Let's start with the target: a GDSL esterase/lipase from Mesangiospermae, the core group of flowering plants. Enzymes of this family typically use a serine to cut ester bonds. The stretch modelled here may be one domain of the protein.

The target sequence is: MRLYDLGARRVIVTGTGPLGCVPSELAQRSRNGECAAELQRAASLFNPQLIQMLQGLNGKLGRNVFTAANTQLIHNDFVSNPLAFGFASSKIACCGQGPYNGLGLCTALSNLCSNREQYAFWDAFHPSEKANKLIVQQIMGGTTKYMTPMNLSTLLALDSTV

The binder is a minibinder of 84 residues, and this is the starting design: GVKDSVKMILKAKEEADKESDGDFLIIYMNDPEDGYFADELSEFLVEAIKEALKDKGRKLKVFTFNPLNDDPDNPKFKVKEYDV

The two are predicted to dock like this:
């Protein structure tokens, strides 16, 4: 018995990114290194509701079609506990200018960190390669802290026939 | 809001379900005009999915949309397809 019809059988939905904690936001609006509270609050309301609605759709369908990655929570954990993820910094960009290296583009004249793998952000707006890989690791094989109802590897394995 | 985002996700799934021959994954990205994670994260995720699916003859369909600017009744999806 096949568990799915033709067409899109499994769907991953990601939530928001770091919003109030990006280096550009810190450089332009933060006076003490705090993330923008309004943006963080908006994300903290949005992401759980998205996850809850997608779980409701799975219930209505009678099968696990949707999995949700709480990417906002992953980013918040980078900010609150950078050392647990191997980051020396989760607020200062590796490449840029000004406070938090959050002003302007990464150019040949920019301030460049000595080890980009220790930074959660490459430039004022973009997560580093290390951060992106860590997020993907949680999406594929992470726990239900970040993945609801299950990680993507588990969901895709349900399509395997015996 | 969230309700509009879910409506757009369901429209993307409906578009993907019109295809008769493969598995499709829909990635909802919060894509403000700044382009936060949407493009870079999706590329890393697609690489991981390709590895997980490489010997299954599947197709991946990635939908990216802006939940703040798109009309939930007529969303403007950025769509990429990948053969695995």
């Amino acid at each position: 018995m096949r568990l799915y019809d033709l067409g899109a059988r499994r769907v991953i939905v990601t939530g928001t990114g770091p919003l109030g904690c990006v280096p550009s936001e810190l450089a332009q609006r933060s006076r003490n290194g705090e993330c923008a509270a309004e943006l963080q609050r908006a994300a903290s309301l949005f992401n759980p509701q998205l996850i809850q609605m997608l779980q409701g759709l799975n219930g209505k369908l009678g099968r696990n079609v949707f999995t949700a990655a709480n990417t906002q929570l992953i980013h918040n954990d980078f900010v609150s506990n950078p050392l647990a993820f191997g980051f020396a910094s989760s607020k200062i960009a590796c490449c840029g200018q000004g406070p938090y290296n959050g002003l302007g583009l990464c150019t040949a004249l920019s301030n460049l960190c000595s080890n980009r793998e220790q930074y959660a952000f490459w430039d004022a707006f973009h997560p580093s390669e290390k951060a992106n890989k860590l997020i993907v690791q949680q999406i594929m094989g992470g726990t239900t802290k970040y993945m609801t109802p299950m990680n993507l590897s588990t969901l895709l394995a349900l399509d395997s026939t015996v | 809001g969230v309700k509009d985002s879910v409506k757009m996700i369901l429209k993307a799934k409906e578009e993907a379900d019109k295809e008769s021959d493969g598995d499709f994954l829909i990635i909802y990205m919060n894509d403000p005009e700044d382009g936060y994670f949407a493009d870079e994260l999706s590329e890393f995720l697609v690489e991981a999915i390709k590895e997980a699916l490489k010997d299954k003859g599947r197709k991946l369909k990635v939908f990216t949309f802006n939940p703040l600017n798109d009309d939930p009744d007529n969303p403007k999806f950025k769509v990429k397809e990948y053969d695995v």

A word of caution before we look at it. Every structure here is computed, and "better" or "worse" only means that a structure prediction model rates a variant's interface higher or lower; nothing has been measured, and whether any of these designs really binds is unknown.

So how does the starting design sit? Its first strand lines up beside a target strand running from Arg9 to Thr14, and backbone hydrogen bonds join the two, for instance between binder Ile26 and target Ile12. Two binder helices flank that strand. From helix 1, Val2, Ser5, Val6 and Leu10 reach a greasy patch of the target made by Phe46, Leu50, Met53 and Leu57. From helix 2, Leu41, Phe44, Leu45, Ala48, Ile49 and Leu53 run along the target's Ile135, Val136, Ile139, Met140, Leu152 and Leu156. Charges sit at the edges: binder Asp23 pairs with target Arg9, and binder Arg58 pairs with target Asp159.

The first mutant carries a single mutation in helix 2, Phe37 to Trp. Predicted binding is essentially unchanged, so the starting design stays the best design so far. Phe37 rests against target Gly17, His75 and Pro127. Trp37 keeps those neighbours, adds Thr16, Pro18 and Thr71, and forms a hydrogen bond with His75. Both side chains are large and aromatic, which may be why the model treats them alike; the extra contacts bring no visible gain.

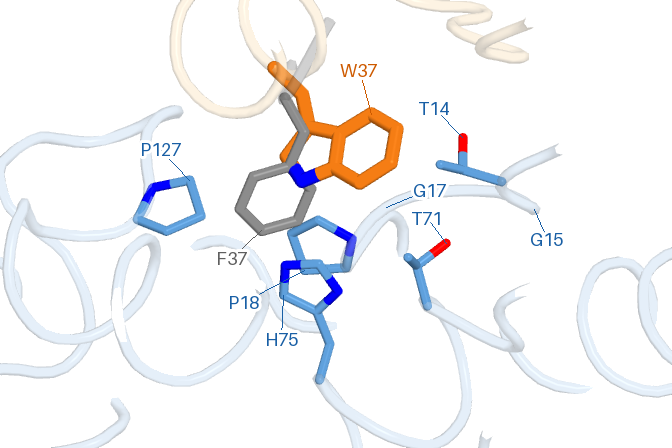
Close-up of binder Phe37 to Trp, with the old side chain in gray, the new one in orange, and target residues Thr14, Gly15, Gly17, Pro18, Thr71, His75 and Pro127 in blue. These views use one predicted model apiece and draw its polar contacts as dashes; the description keeps to bonds found in a majority of the models.

Next come two mutations together, both in strand 1: Phe24 to Arg and Ile27 to Leu. This mutant ranks better and becomes the best design so far. Phe24 has only target Ala8 to lean on. Arg24 still touches Ala8, and its backbone now pairs with that of target Arg9. Leu27 covers target Ile12 just as Ile27 did. Nearby, binder Asn30 gains hydrogen bonds to Thr14, and Asp23 no longer sits close to the like-charged Asp159. A better-held strand would fit the improvement, but that is an inference, and the two mutations can't be separated.

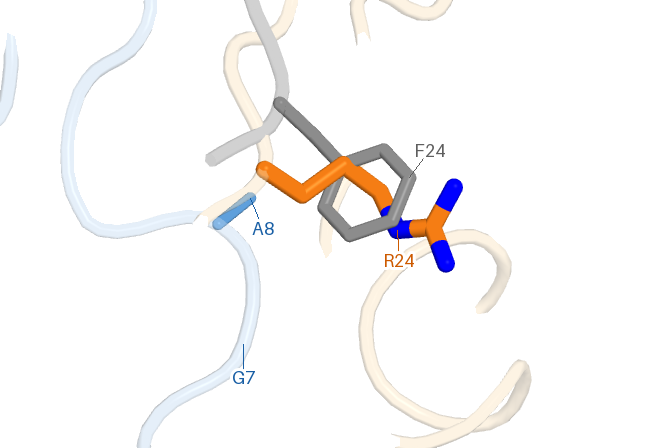
Close-up of binder Phe24 to Arg, with target residues Gly7 and Ala8.

From here on, Arg24 and Leu27 are part of the background. The next mutation is Glu40 to Thr, in helix 2. It leaves predicted binding unchanged, and the best design so far stays in place. Glu40 lies against target His126; the shorter Thr40 makes only slight contact with His126 and Asn132. The likely reading is that Glu40's contact counts for little in the prediction.

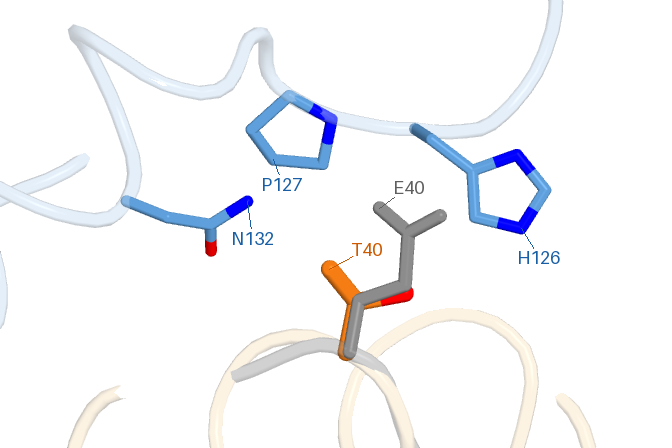
Close-up of binder Glu40 to Thr, with target residues His126, Pro127 and Asn132.

Now to the loop after strand 1, with Pro32 to Ser. This mutant scores below the best design so far and is set aside. Pro32 sits against target Thr16, while Ser32 loses that contact and only grazes Leu19. Serine is smaller and more polar than proline, so weaker packing is a fair guess at the cause. There are changes further away too: binder Asp17 swaps a hydrogen bond to the backbone of Ala8 for a salt bridge with Arg9, and Leu10 reaches Leu57 again while Ile9 lets go of Phe66.

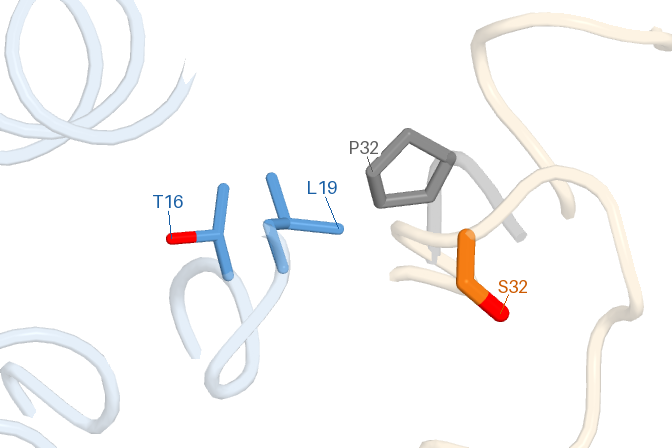
Close-up of binder Pro32 to Ser, with target residues Thr16 and Leu19.

At the start of helix 2 we have Tyr36 to Gln. Predicted binding is unchanged, and the best design so far is kept. Tyr36 makes a hydrogen bond to target His126 through its backbone. In the mutant that bond is gone, but the Gln36 side chain lies against the same histidine. Phe37 next door also loses its contact with Pro18. An aromatic ring does not seem to be required at position 36, at least when a polar side chain can still cover His126.

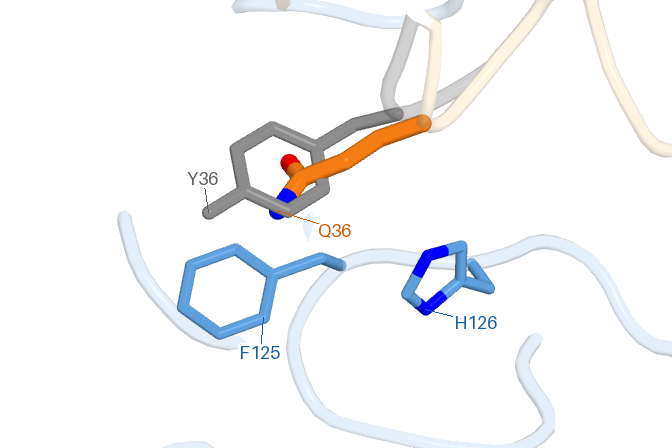
Close-up of binder Tyr36 to Gln, with target residues Phe125 and His126.

Back on helix 1, the mutation is Ser5 to Tyr. The mutant ranks worse, so Ser5 stays. This one is instructive, because the local contacts look richer: Ser5 touches only Phe46, whereas Tyr5 reaches Val13, Phe46 and Leu50, and its side chain bonds to the backbone of Thr14. The contacts alone don't explain the drop. Perhaps so large a side chain is hard to fit where a small one sat.

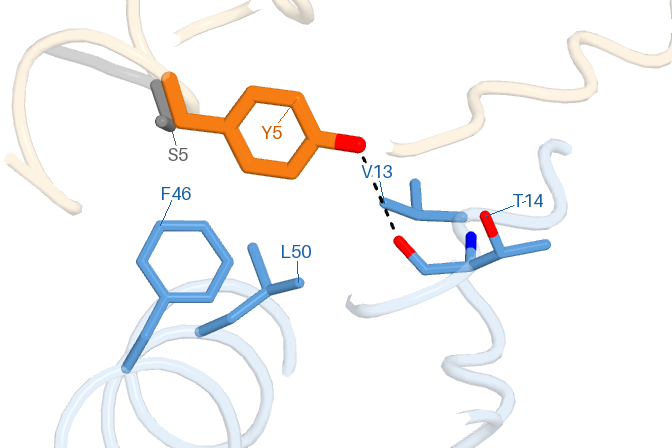
Close-up of binder Ser5 to Tyr, with target residues Val13, Thr14, Phe46 and Leu50.

Another pair follows: Leu27 to Phe in strand 1 and Glu40 to Gln in helix 2. Together they reduce predicted binding, and the best design so far is unchanged. Phe27 still covers target Ile12. Gln40 trades His126 for hydrogen bonds to Asn132 and to the backbone of Pro127. We have seen position 40 accept Thr at no cost, so the bulkier Phe27 is the likelier problem, but glutamine is not threonine, and no mutant here isolates either change.

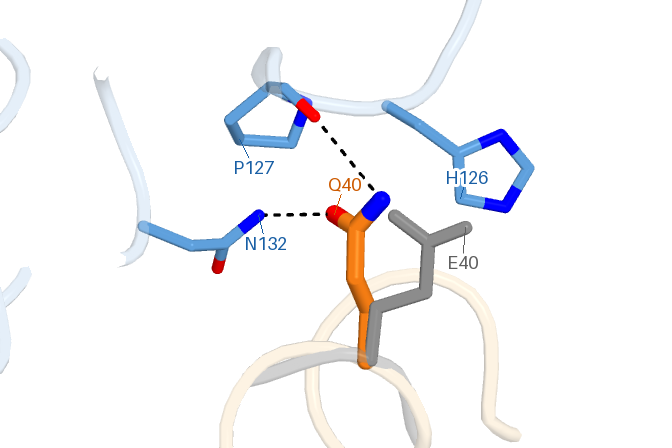
Close-up of binder Glu40 to Gln, with target residues His126, Pro127 and Asn132.

In the loop before strand 1, the mutation is Asp23 to Glu. It ranks about level with the best design so far, which is retained. Asp23 lightly touches target Gly7 and Arg9; Glu23 keeps only the touch on Gly7. Meanwhile binder Asp17 turns to form a salt bridge with Arg9. The negative charge at 23 is preserved, and that may be enough for the model. Notice too that Asp17 makes this same switch in mutants that score below, so the switch by itself is no sign of trouble.

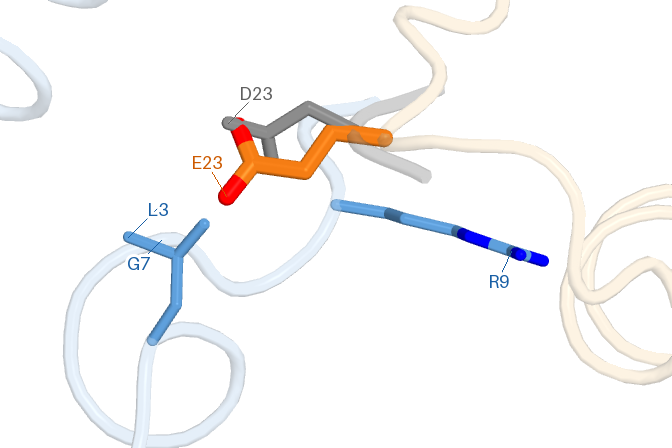
Close-up of binder Asp23 to Glu, with target residues Leu3, Gly7 and Arg9.

The next mutant combines Leu10 to Met in helix 1 with Leu27 to Arg in strand 1. It ranks far worse, and both leucines stay. Before the change, Leu10 lightly touches Leu57 and Phe66, and Leu27 covers Ile12. Afterwards the model can't place the binder with any confidence, so there are no new contacts worth reading. A charged arginine facing the greasy Ile12 is the natural suspect, though the pair was only tested together.

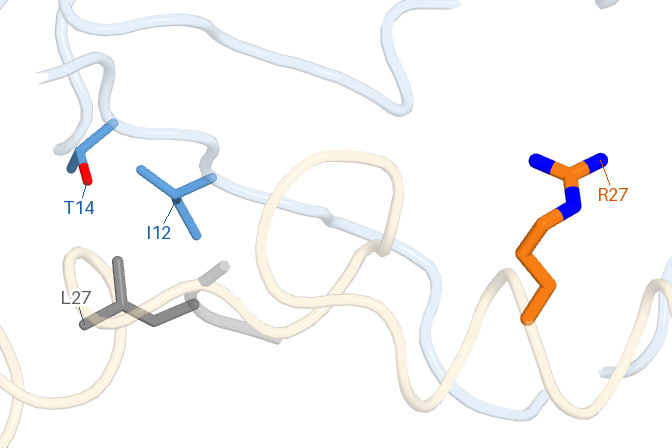
Close-up of binder Leu27 to Arg, with the mutant laid onto the earlier design's pose and target residues Ile12 and Thr14 drawn.

Two helices change at once in the following mutant: Ser5 to Met in helix 1 and Leu45 to Trp in helix 2. Predicted binding is greatly reduced, and the best design so far stands. Met5 touches Phe46 and Leu50. Leu45 sits on Val136 and Ile139; Trp45 keeps both and adds Thr14, Thr71 and Ile135. Yet the whole binder shifts on the target. Both new side chains are larger than the old ones, so crowding is a reasonable inference, with the blame undivided.

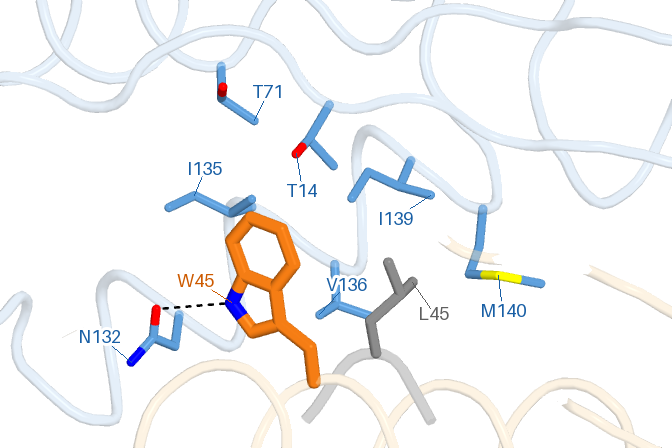
Close-up of binder Leu45 to Trp, with target residues Thr14, Thr71, Asn132, Ile135, Val136, Ile139 and Met140.

Next, Lys3 to Arg in helix 1 comes with Leu53 to Asp near the end of helix 2. Predicted binding is unchanged, and the best design so far carries on. Arg3 lies against target Met53 as Lys3 did, with the same positive charge. Asp53 still touches Leu156, as Leu53 did. The model appears indifferent to a greasy side chain at 53, although two small opposite effects could also cancel.

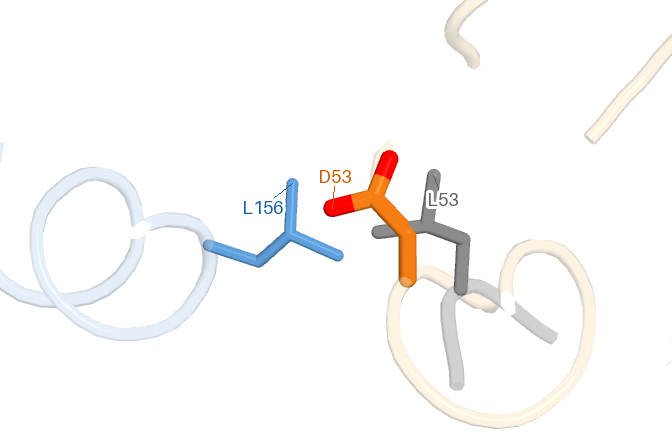
Close-up of binder Leu53 to Asp, with target residue Leu156.

In the middle of strand 1, the mutation is Ile26 to Leu. This mutant scores below the best design so far, so Ile26 remains. Both residues keep the backbone pairing with target Arg10 and Ile12, and both touch Val11; Leu26 loses Ala8. That loss can't be the whole story, since the Asp23 to Glu mutant loses it too and holds level. The two side chains are equal in size but branch at different points, so shape may matter here.

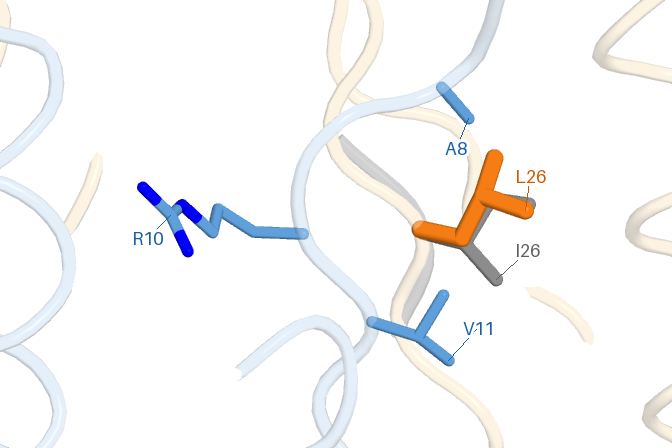
Close-up of binder Ile26 to Leu, with target residues Ala8, Arg10 and Val11.

Now Lys13 to Arg in helix 1 is paired with Phe44 to Asp in helix 2. The mutant ranks worse, and neither mutation is kept. Arg13 holds on to everything Lys13 had, namely a side-chain hydrogen bond to the backbone of Ala8 and contact with Val11, and it adds Val65. Phe44 lies across Glu129, Asn132 and Lys133, while Asp44 only brushes Asn132, Lys133 and Val136. Losing a large aromatic surface is the likelier cause, but the pair is not split.

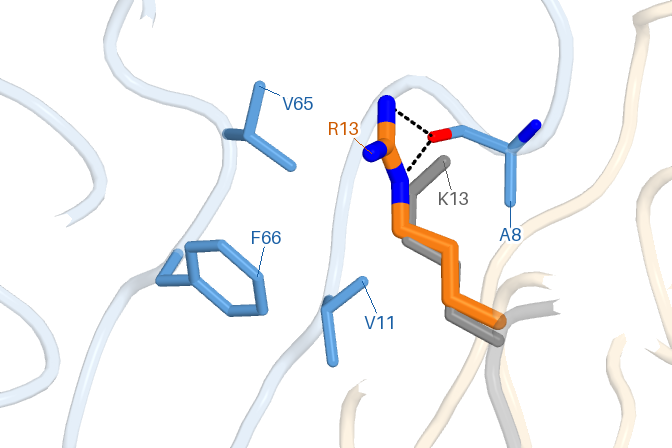
Close-up of binder Lys13 to Arg, with target residues Ala8, Val11, Val65 and Phe66.

Near the end of helix 1 we meet Asp17 to Glu. Predicted binding is unchanged, and the best design so far keeps its aspartate. Asp17 touches Gly7 and makes a side-chain hydrogen bond to the backbone of Ala8. Glu17 does both and also touches Ala8. The charge is the same and the contacts survive, so a level result is no surprise.

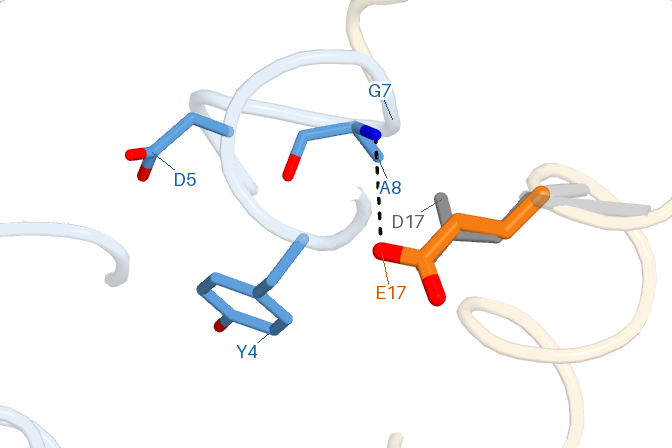
Close-up of binder Asp17 to Glu, with target residues Tyr4, Asp5, Gly7 and Ala8.

The same position changes again, this time Asp17 to His, together with Tyr28 to Trp in strand 1. Predicted binding is reduced, and the best design so far is retained. His17 gives up Gly7 and the bond to Ala8, and merely skims target Asp5. Trp28 keeps all that Tyr28 had: backbone pairing with Ile12 and Thr14, and contact with Val13. The contacts point towards the lost acid at 17, without proving it.

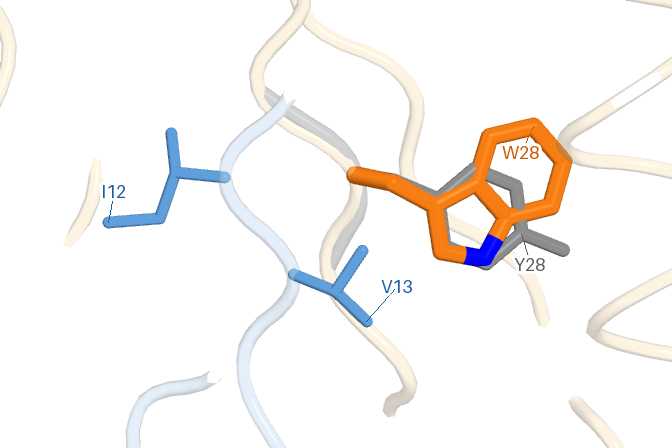
Close-up of binder Tyr28 to Trp, with target residues Ile12 and Val13.

Then Ser5 to Pro in helix 1 joins Glu40 to Ser in helix 2. This mutant also ranks worse, and the best design so far remains. Pro5 touches Phe46 and adds Leu50, but its neighbour Val2 loses Leu50. Ser40 gives up His126 for a hydrogen bond with Asn132. Proline fits poorly into most helices, so Pro5 is a plausible culprit; again, the two were not tested apart.

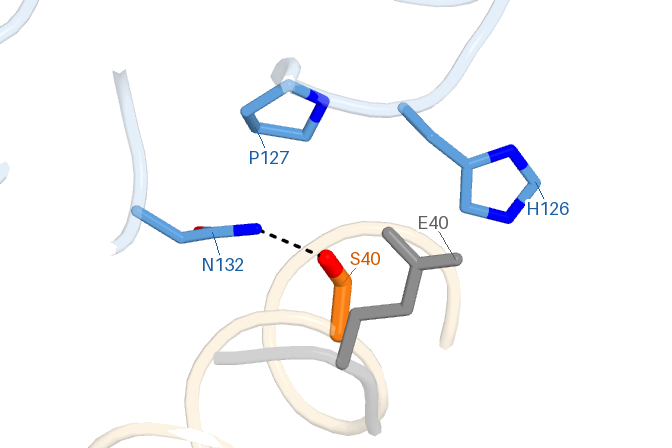
Close-up of binder Glu40 to Ser, with target residues His126, Pro127 and Asn132.

In the loop after helix 2, the mutation is Arg58 to Phe. It scores below the best design so far and is not carried forward. Arg58 forms a salt bridge with target Asp159. Phe58 touches Asp159 and Arg9, but it can't pair with either charge. Losing that charge pairing is the simplest explanation, and binder Asn30 also loses its backbone pairing with Thr14.

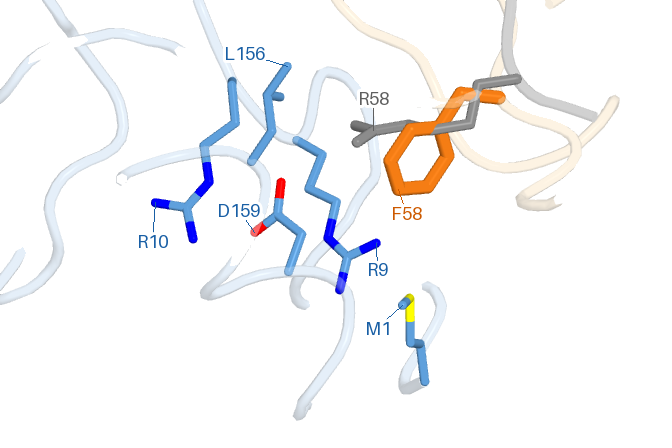
Close-up of binder Arg58 to Phe, with target residues Met1, Arg9, Arg10, Leu156 and Asp159.

Finally to strand 2, with Asn66 to Gln. Predicted binding is improved, and this mutant becomes the best design so far. Neither Asn66 nor Gln66 has a steady contact with the target. Elsewhere, Lys13 now reaches Val65 and Phe66, and Asp17 bonds to Arg9 instead of the backbone of Ala8, while Leu25 lets go of Leu156 and Ile26 of Ala8. Several of these shifts also appear in mutants that did no better, so the contacts don't really explain the gain.

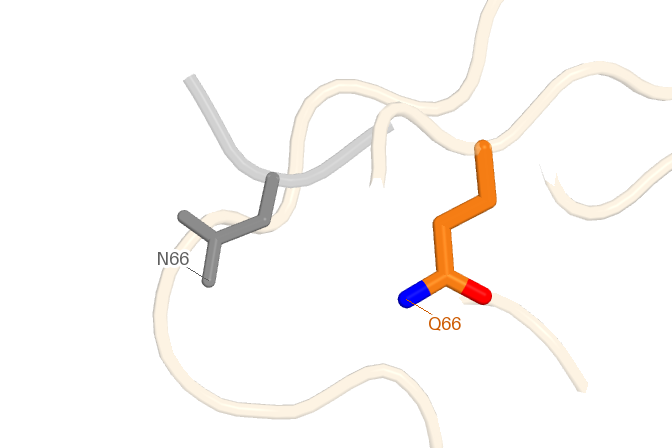
Close-up of binder Asn66 to Gln, with the old binder laid onto the new pose and no target residue close enough to be drawn.

That mutant is the overall best. It differs from the start by Phe24 to Arg, Ile27 to Leu and Asn66 to Gln, and it ranks far better than the starting design, with an interface the model predicts confidently.

The final sequence is: GVKDSVKMILKAKEEADKESDGDRLILYMNDPEDGYFADELSEFLVEAIKEALKDKGRKLKVFTFQPLNDDPDNPKFKVKEYDV

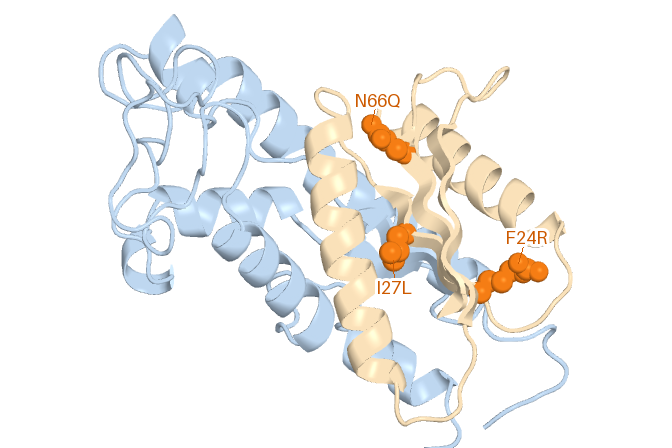
The whole final complex, with the target in pale blue, the binder in pale orange, and the side chains that differ from the start as orange spheres.

So what does this target want from a binder, as far as the predictions can tell? First, a strand that pairs with target residues Ala8 to Thr14. Within it, the predictions favor isoleucine over leucine at 26, and a medium-sized greasy residue at 27, over Ile12; Phe and Arg there both came in mutants that scored below, each with a partner. Arginine at 24 belongs to a winning pair, so its own share is unknown.

Second, greasy helix faces. Helix 1 covers Phe46, Leu50 and Met53, and it seems best to keep position 5 small: Tyr alone ranks worse, and Met and Pro do so in company. On helix 2, Leu45 and Phe44 look worth keeping, though their replacements were never tested alone. Position 37 accepts either Phe or Trp.

Third, charges that match. An acid at 17, Asp or Glu, suits the stretch around Gly7 to Arg9, and an acid at 23 is equally happy as either. Arginine at 58 answers Asp159, and an aromatic ring is a poor substitute. Pro32 also deserves to stay in its loop.

Positions 36, 40 and 53 look more forgiving, with the caveat that 53 changed alongside another residue. What the predictions advise against is extra bulk added simply to collect contacts: Tyr5 gained several and still ranked worse. And position 66 reminds us that a residue away from the interface can shift the prediction for reasons the contacts don't show.